Side-chain substitutions in a minibinder against a DUF7574 domain-containing protein

The target was a DUF7574 domain-containing protein from an unclassified Akonivirus: MDIKELLSEDLDWVEVIDVDLGGGYDWDEFHAWYSPSQRVFYYASDSGCSCNSFGMFFNTVSDFQVTTDRPTLMKAITEWFDQTYNKRPSELVEALHKINAFDVRKASETPDPRRYKNIVLYENE

The starting minibinder was: QTFEEAAEEIEEEYERRMEKLKEEVKSDEEARENFEEKFIDIRHKISRRFMELMEKFGFEYLAEMRELRRKIHIRYQKDLDELEEIVESQ

A model of the two together, with the target as the first chain:
């Protein structure tokens, strides 16, 4: 999911995973991004039905969870997966693989001047 | 009305509607034949209550709304499993 569309902000977040385990009745999604300038992962989960969509209950960067390390992110998606109705183990395995294989150095080297205008979440405290 | 009171009303409404459906599937063949559609209808009604809650309380309570929505979503999955078990036992 493109975070700029979600928050209407020019953030440098690069997608790491986008998992939807919803069935024919609902959606149940886990999303994670990496911010090269801040060197952190942002992540969130949410669920609903056809009358809403992921992101409607998120307003700013502070509504997302953040971590500096992959083990915390892998734990978060695993805990979310354990609570979902439509458990598809292969999707969890694939998501964990994508998190583990995500190349933070390559993400940091993508040449886009706009990517350096990021919000510094930790320094606003 | 406080956010906490409105949130409690949503939980109580969900519980009331779901318990009614569970009792209906025990005694009514049409309810058993259509339980998935009736379950979807309950979820849609609860989702609309969340949209009303957002309109009324705005962004100040986003974290609390997400926590409540997750709490109820987990119950959806448990209650659907229970409904299926009841229907299959008839």
């Amino acid at each position: 999911m493109d975070i700029k569309e979600l928050l209407s902000e020019d953030l440098d977040w690069v997608e790491v995973i986008d998992v939807d385990l919803g069935g024919g009745y609902d959606w149940d999604e886990f999303h994670a991004w990496y911010s090269p300038s801040q060197r952190v992962f942002y992540y969130a989960s949410d669920s609903g039905c056809s009358c809403n969509s992921f992101g409607m209950f998120f307003n700013t960067v502070s509504d997302f969870q953040v971590t500096t390390d992959r083990p915390t992110l892998m734990k978060a998606i695993t805990e979310w997966f354990d609570q979902t109705y439509n458990k598809r183990p292969s999707e969890l395995v694939e998501a964990l693989h994508k998190i583990n294989a995500f190349d933070v150095r390559k993400a940091s080297e993508t040449p886009d001047p706009r990517r350096y205008k990021n919000i510094v979440l930790y320094e606003n405290e | 009305q406080t956010f906490e009171e409105a949130a409690e009303e949503i939980e109580e409404e969900y519980e009331r509607r779901m318990e009614k459906l569970k009792e209906e599937v025990k005694s009514d063949e049409e309810a058993r034949e259509n339980f998935e559609e009736k379950f979807i209808d309950i979820r849609h009604k609860i989702s609309r209550r969340f949209m009303e809650l957002m309109e009324k309380f705005g962004f100040e309570y986003l974290a609390e709304m997400r926590e409540l929505r997750r709490k109820i979503h987990i119950r959806y999955q448990k209650d659907l499993d229970e409904l299926e078990e009841i229907v299959e036992s008839q």

Every structure here was predicted, and every outcome was computed from the modelled interface rather than measured.

(1) The first candidate carried R48Q in the binder's helix 2 and D81N in helix 3. The starting design had no reliable placement on the target, so neither original residue had assignable contacts. The candidate was predicted to bind worse. Its own placement was also uncertain, leaving no structural explanation, and the starting sequence remained the working design.

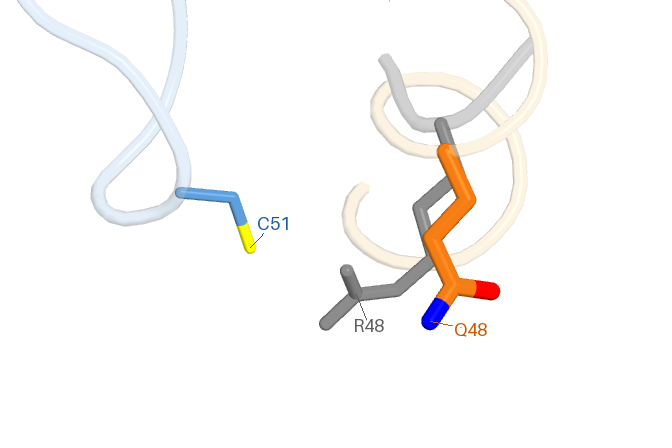
Binder substitution R48Q with target C51, showing the old side chain in gray, the new one in orange and the target in blue. The close-ups each come from a single predicted structure, whose polar contacts are dashed; only those that persist from model to model count as bonds in the text.

(2) R69I, L80Y and D81W put hydrophobic or aromatic side chains at helix 3 positions whose partners were unknown. Together they were predicted to destabilize the complex and were dropped. The added nonpolar surface produced no well-defined binding mode.

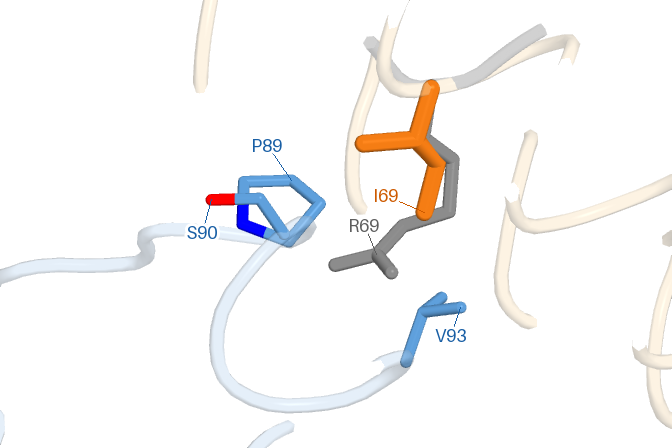
Superposed view of binder R69I with target P89, S90 and V93.

(3) R43L in helix 2 and H73M in helix 3 replaced polar residues, again without assignable contacts. Predicted binding was worse, and the working design stood. With neither design convincingly docked, the cause could not be traced.

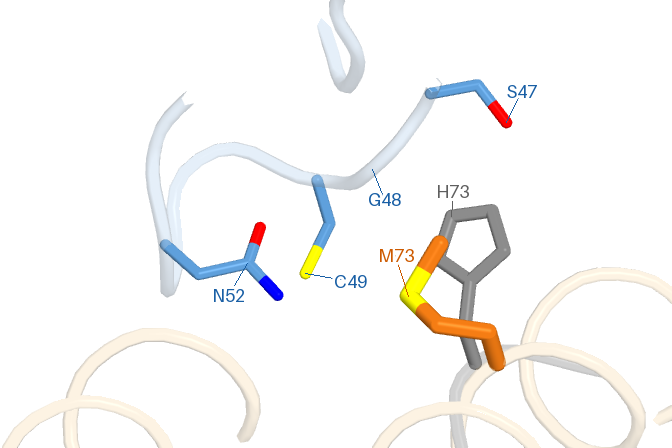
Superposed view of binder H73M with target S47, G48, C49 and N52.

(4) In helix 3, L80E added an acidic side chain and E84D shortened another, at positions with no established partners. The pair was predicted to destabilize the complex and was set aside. The binder's position remained too uncertain to interpret.

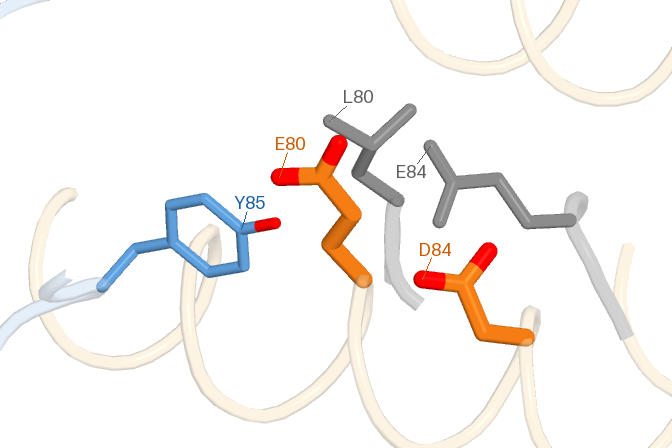
Binder L80E and E84D with target Y85.

(5) M54K in helix 2 and L62N in helix 3 exchanged hydrophobic residues, whose contacts were likewise undefined, for polar ones. This candidate was predicted to bind far better and became the working design. A definite binding mode appeared: binder K54 hydrogen-bonded to target N59 and the backbone of M56, while binder N62 bonded to target N59, D63 and the backbone of F57. Both also lay against target F57. Hydrogen bonds are directional, so these probably fixed the helices in one register on the target loop, although the two contributions could not be separated.

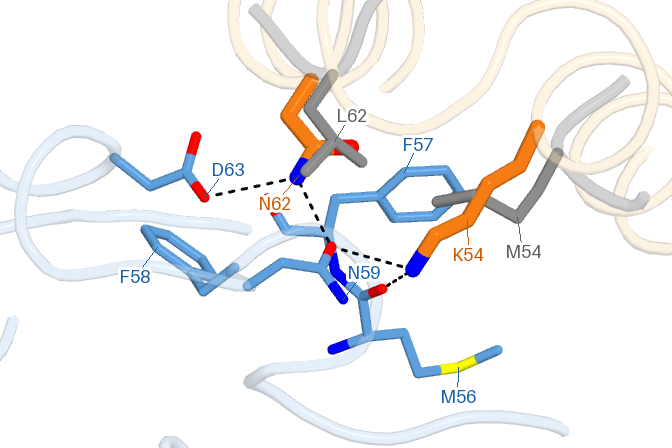
Binder L62N and M54K with target M56, F57, F58, N59 and D63.

(6) The next candidate combined R43Q in helix 2, E60K in the following loop and Q77S in helix 3. Binder R43 had hydrogen-bonded to the backbone of target Y25 and G48 and touched C49. Binder Q77 had rested on target Y85, and binder E60 had no persistent partner. The substitutions were predicted to stabilize the complex, and all were kept. Q43 retained the target Y25 and C49 contacts, S77 still met target Y85, and K60 stayed free. Elsewhere, binder F50, K54 and R69 gained packing against target F57, M56 and W27, respectively, while K54 lost its bond to target N59 and binder R66 its salt bridge to target D63. The helices may have settled more snugly, but no single substitution could be credited.

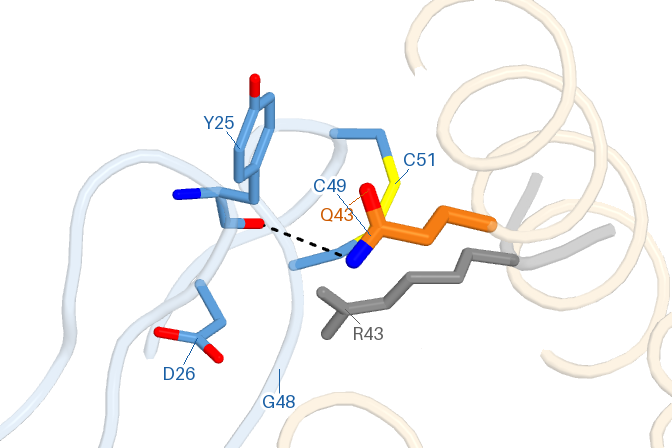
Binder R43Q with target Y25, D26, G48, C49 and C51.

(7) K54R, N62Q and R66H altered binder residues that all touched target F57. K54 had hydrogen-bonded to the target backbone at M56, and N62 and its helix 3 neighbor R66 had bonded to target F57 and D63. Predicted binding was far worse, and the candidate was discarded. It no longer docked reliably. Although the new residues were all polar, their different lengths and shapes probably misplaced the hydrogen-bonding groups, and a backbone partner has little freedom to follow.

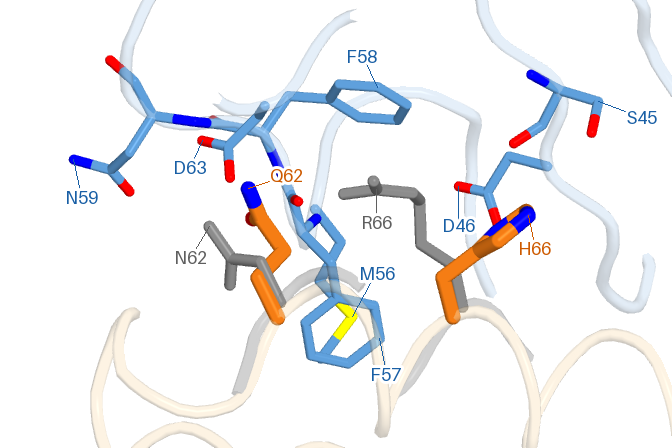
Superposed view of binder N62Q and R66H with target D46, M56, F57, F58, N59 and D63.

(8) I40T in helix 2 was paired with R69E in helix 3. Binder I40 had leaned on target Y25. Binder R69 had formed a salt bridge with target D46, bonded to the backbone of target S47, and touched target W27, M56 and F57. The pair was predicted to destabilize the complex greatly and was not retained. No dependable binding mode remained. Placing a carboxylate near target D46 plausibly turned attraction into repulsion, though poorer nonpolar contact with target Y25 may have contributed.

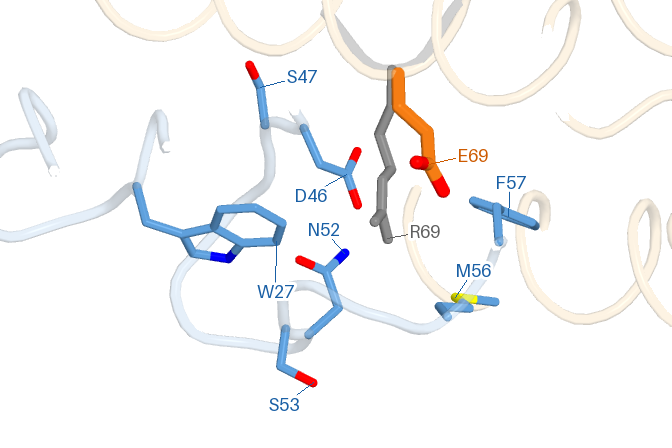
Superposed view of binder R69E with target W27, D46, S47, M56 and F57.

(9) R70L and I74Y both lay in helix 3. Binder R70 had made a salt bridge to target D28, hydrogen bonds to target T84 and the W80 backbone, and packing contacts with target S47 and W80. Binder I74 had only grazed target Q83. The candidate was predicted to bind far worse and was rejected. Its placement became uncertain. Leucine could supply none of arginine's polar interactions, a likely cause, and the bulkier tyrosine may also have crowded the target.

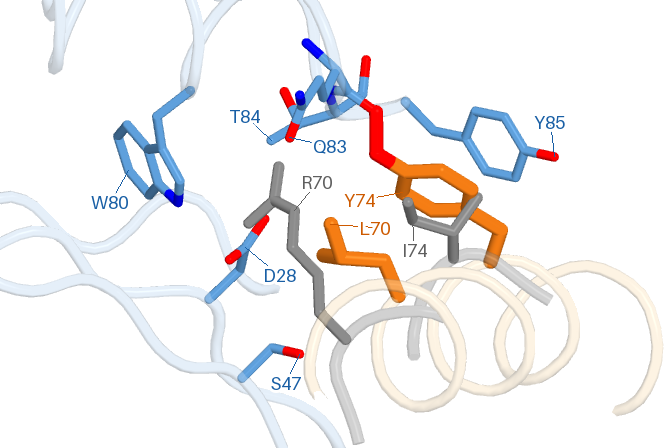
Binder R70L and I74Y with target D28, S47, W80, Q83, T84 and Y85.

(10) F59P changed a binder loop residue that had rested against target N59, and L68R changed a helix 3 residue with no lasting target contact. Better binding was predicted, and both entered the working design. P59 still touched target N59, while R68 stayed out of the interface. Binder K54 regained its bond to target N59, binder M51 replaced F50 against target F57, and some packing by binder K54 and N62 was lost. Proline may have stiffened the turn, or arginine may have suited an exposed site, but the contacts gave no clear explanation.

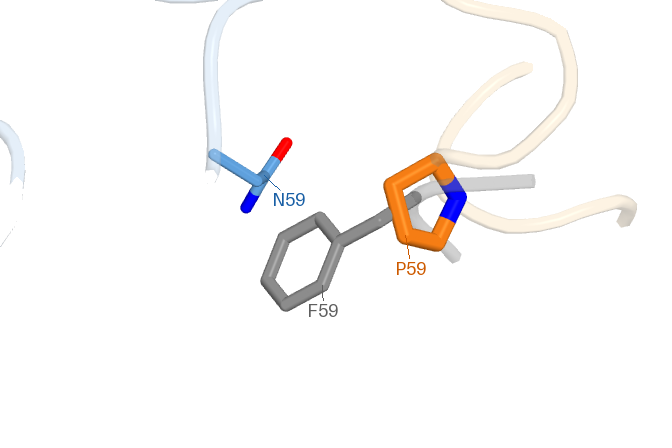
Binder F59P with target N59.

(11) E19S in helix 1 accompanied R69I. Binder E19 had no regular partner, whereas R69 had engaged target D46, F57 and the S47 backbone. These substitutions were predicted to destabilize the complex and were dropped. S19 remained away from the interface, and I69 packed against target S47 and F57 without the salt bridge or hydrogen bond. Nonpolar contact apparently could not make up for arginine's charged tip.

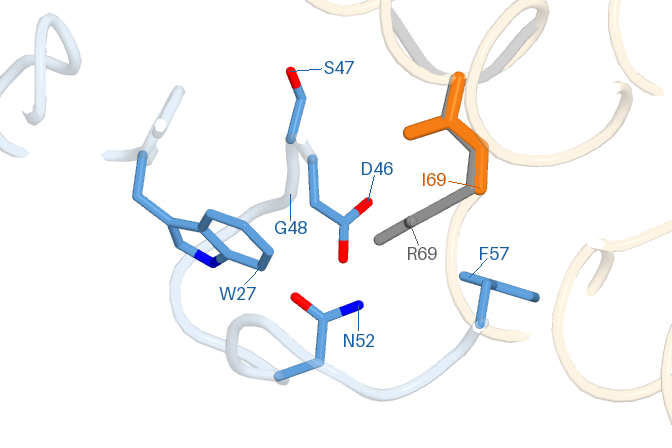
Binder R69I with target W27, D46, S47, G48, N52 and F57.

(12) Q43D in helix 2 and K78E in helix 3 replaced residues that had packed against target C49 and Y85, respectively. The candidate was predicted to bind worse, leaving the working design unchanged. D43 still touched target C49, but E78 scarcely reached target Y85, and binder M51 and R70 lost packing. Extra negative charge probably suited this site poorly, given target D26, D28 and D46.

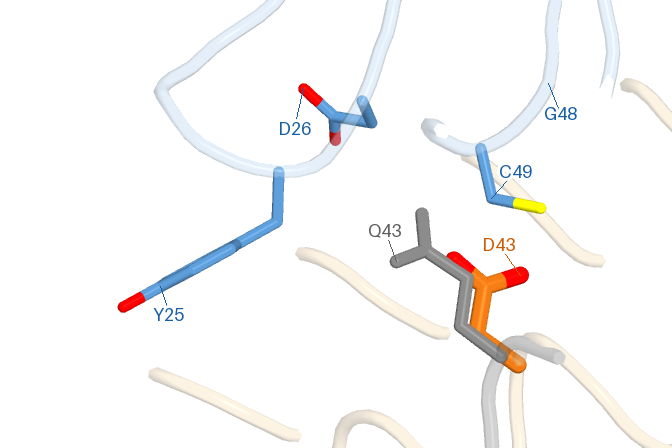
Binder Q43D with target Y25, D26, G48 and C49.

(13) Q43H, H44D and M51A all fell in helix 2. The original residues had touched, in turn, target C49, target C51, and target M56 with F57. Worse binding was predicted, and none was kept. H43 preserved its contact, but D44 and A51 only brushed the target. Binder S47 also lost its hydrogen bond to target N52, and binder R70 lost packing. The shorter side chains at 44 and 51 likely left the target loop less well covered.

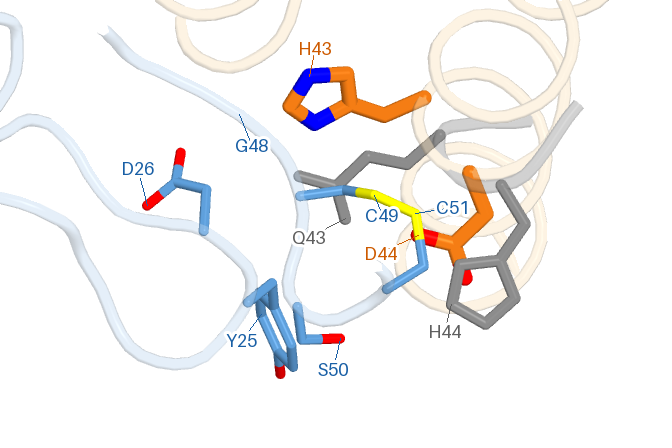
Binder Q43H and H44D with target Y25, D26, G48, C49, S50 and C51.

(14) S47N in helix 2 came with N62G in helix 3. Binder S47 had hydrogen-bonded to target N52, and binder N62 to target N59, D63 and the F57 backbone. The pair was predicted to destabilize the complex severely and was discarded. N47 kept its bond and added packing against target C51 and N52, whereas G62 made no sustained contact and binder K54 lost its bond to target N59. Removal of the N62 network seemed the likelier cause, perhaps compounded by glycine's tendency to loosen helices.

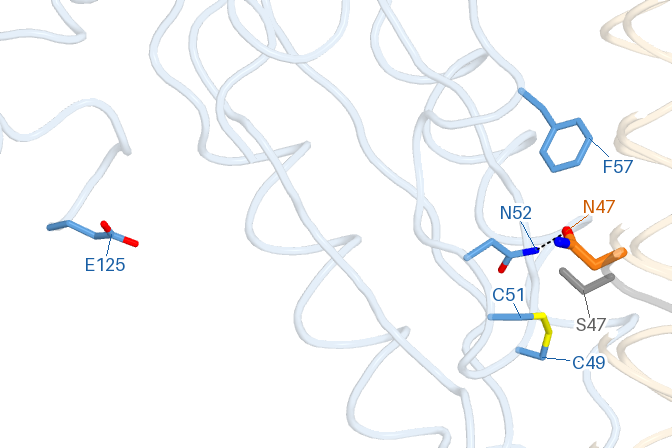
Binder S47N with target C49, C51, N52, F57 and E125.

(15) S47M in helix 2 was combined with Y76S in helix 3. Binder S47 had offered its hydrogen bond to target N52, and binder Y76 had just skimmed target D26. This candidate was predicted to bind better and became the working design. M47 gave up the bond but lay across target G48, C49, C51, N52 and F57, while S76 remained marginal. Binder F50 returned to target F57 as binder M51 shifted toward target N52. The flexible, nonpolar methionine probably filled space that serine had left open, although Y76S may have shared in the gain.

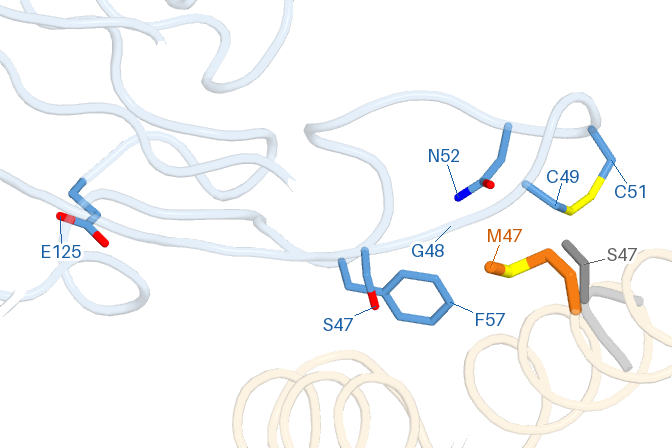
Binder S47M with target S47, G48, C49, C51, N52, F57 and E125.

(16) E36Q in helix 2 joined R66P and R69T in helix 3. Binder E36 had hydrogen-bonded to target Y25. Binder R66 and R69 had formed salt bridges with target D63 and D46, respectively, and both had touched target F57 and bonded to the target backbone. Far worse binding was predicted, so the working design stood. The candidate had no trustworthy placement. Losing both arginines probably removed much of the charge complementarity, and proline may also have distorted helix 3.

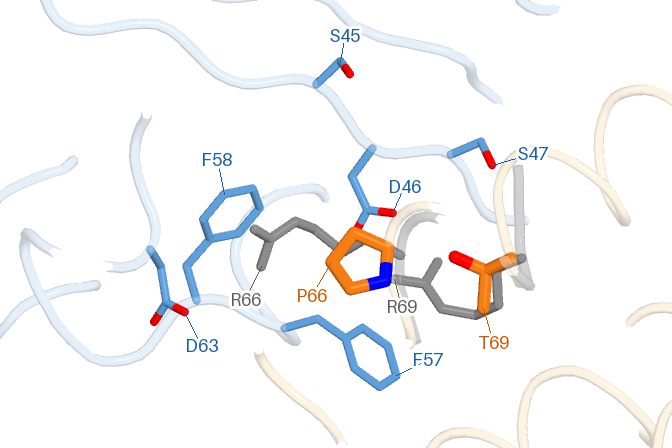
Superposed view of binder R66P and R69T with target S45, D46, S47, F57, F58 and D63.

The best design was candidate 15, which carried R43Q, S47M, M54K, F59P, E60K, L62N, L68R, Y76S and Q77S and was predicted to bind far better than the start. Its sequence was: QTFEEAAEEIEEEYERRMEKLKEEVKSDEEARENFEEKFIDIQHKIMRRFMELKEKFGPKYNAEMRERRRKIHIRSSKDLDELEEIVESQ

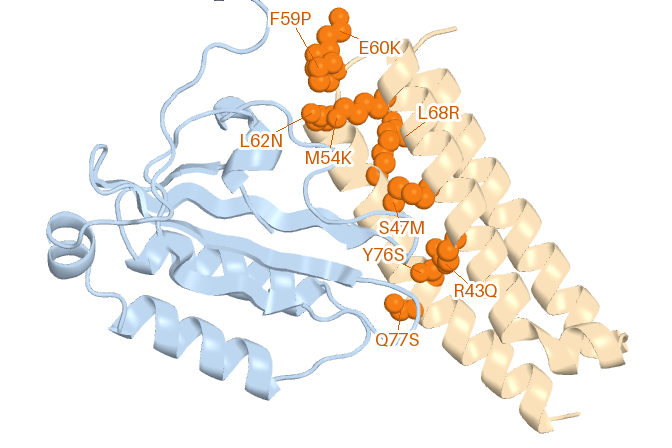
The final complex, with the target in pale blue, the binder in pale orange and side chains that differ from the start as orange spheres.

The predictions favored a binder that surrounded target F57 with packing and secured its loop with hydrogen bonds. Lysine at binder position 54 and asparagine at 62 did both, with binder M47, F50, M51 and M65 providing nonpolar cover along that loop. Arginines were favored at binder positions 66, 69 and 70, where they paired with target D63, D46 and D28 and also reached the backbone. At the other end of the site, binder E36, F39, I40 and L80 gathered around target Y25, binder H73 bonded to target D28, and binder S77, K78 and D81 met target Y85, though the needs of these positions were less well tested.

Because substitutions always came in groups, each preference was an inference. On that basis, the predictions argued against resizing the polar side chains at binder positions 54 and 62, replacing the three arginines, shortening residues 44 and 51, adding acidic groups facing this acidic site, and putting glycine or proline into the contact face of helix 3.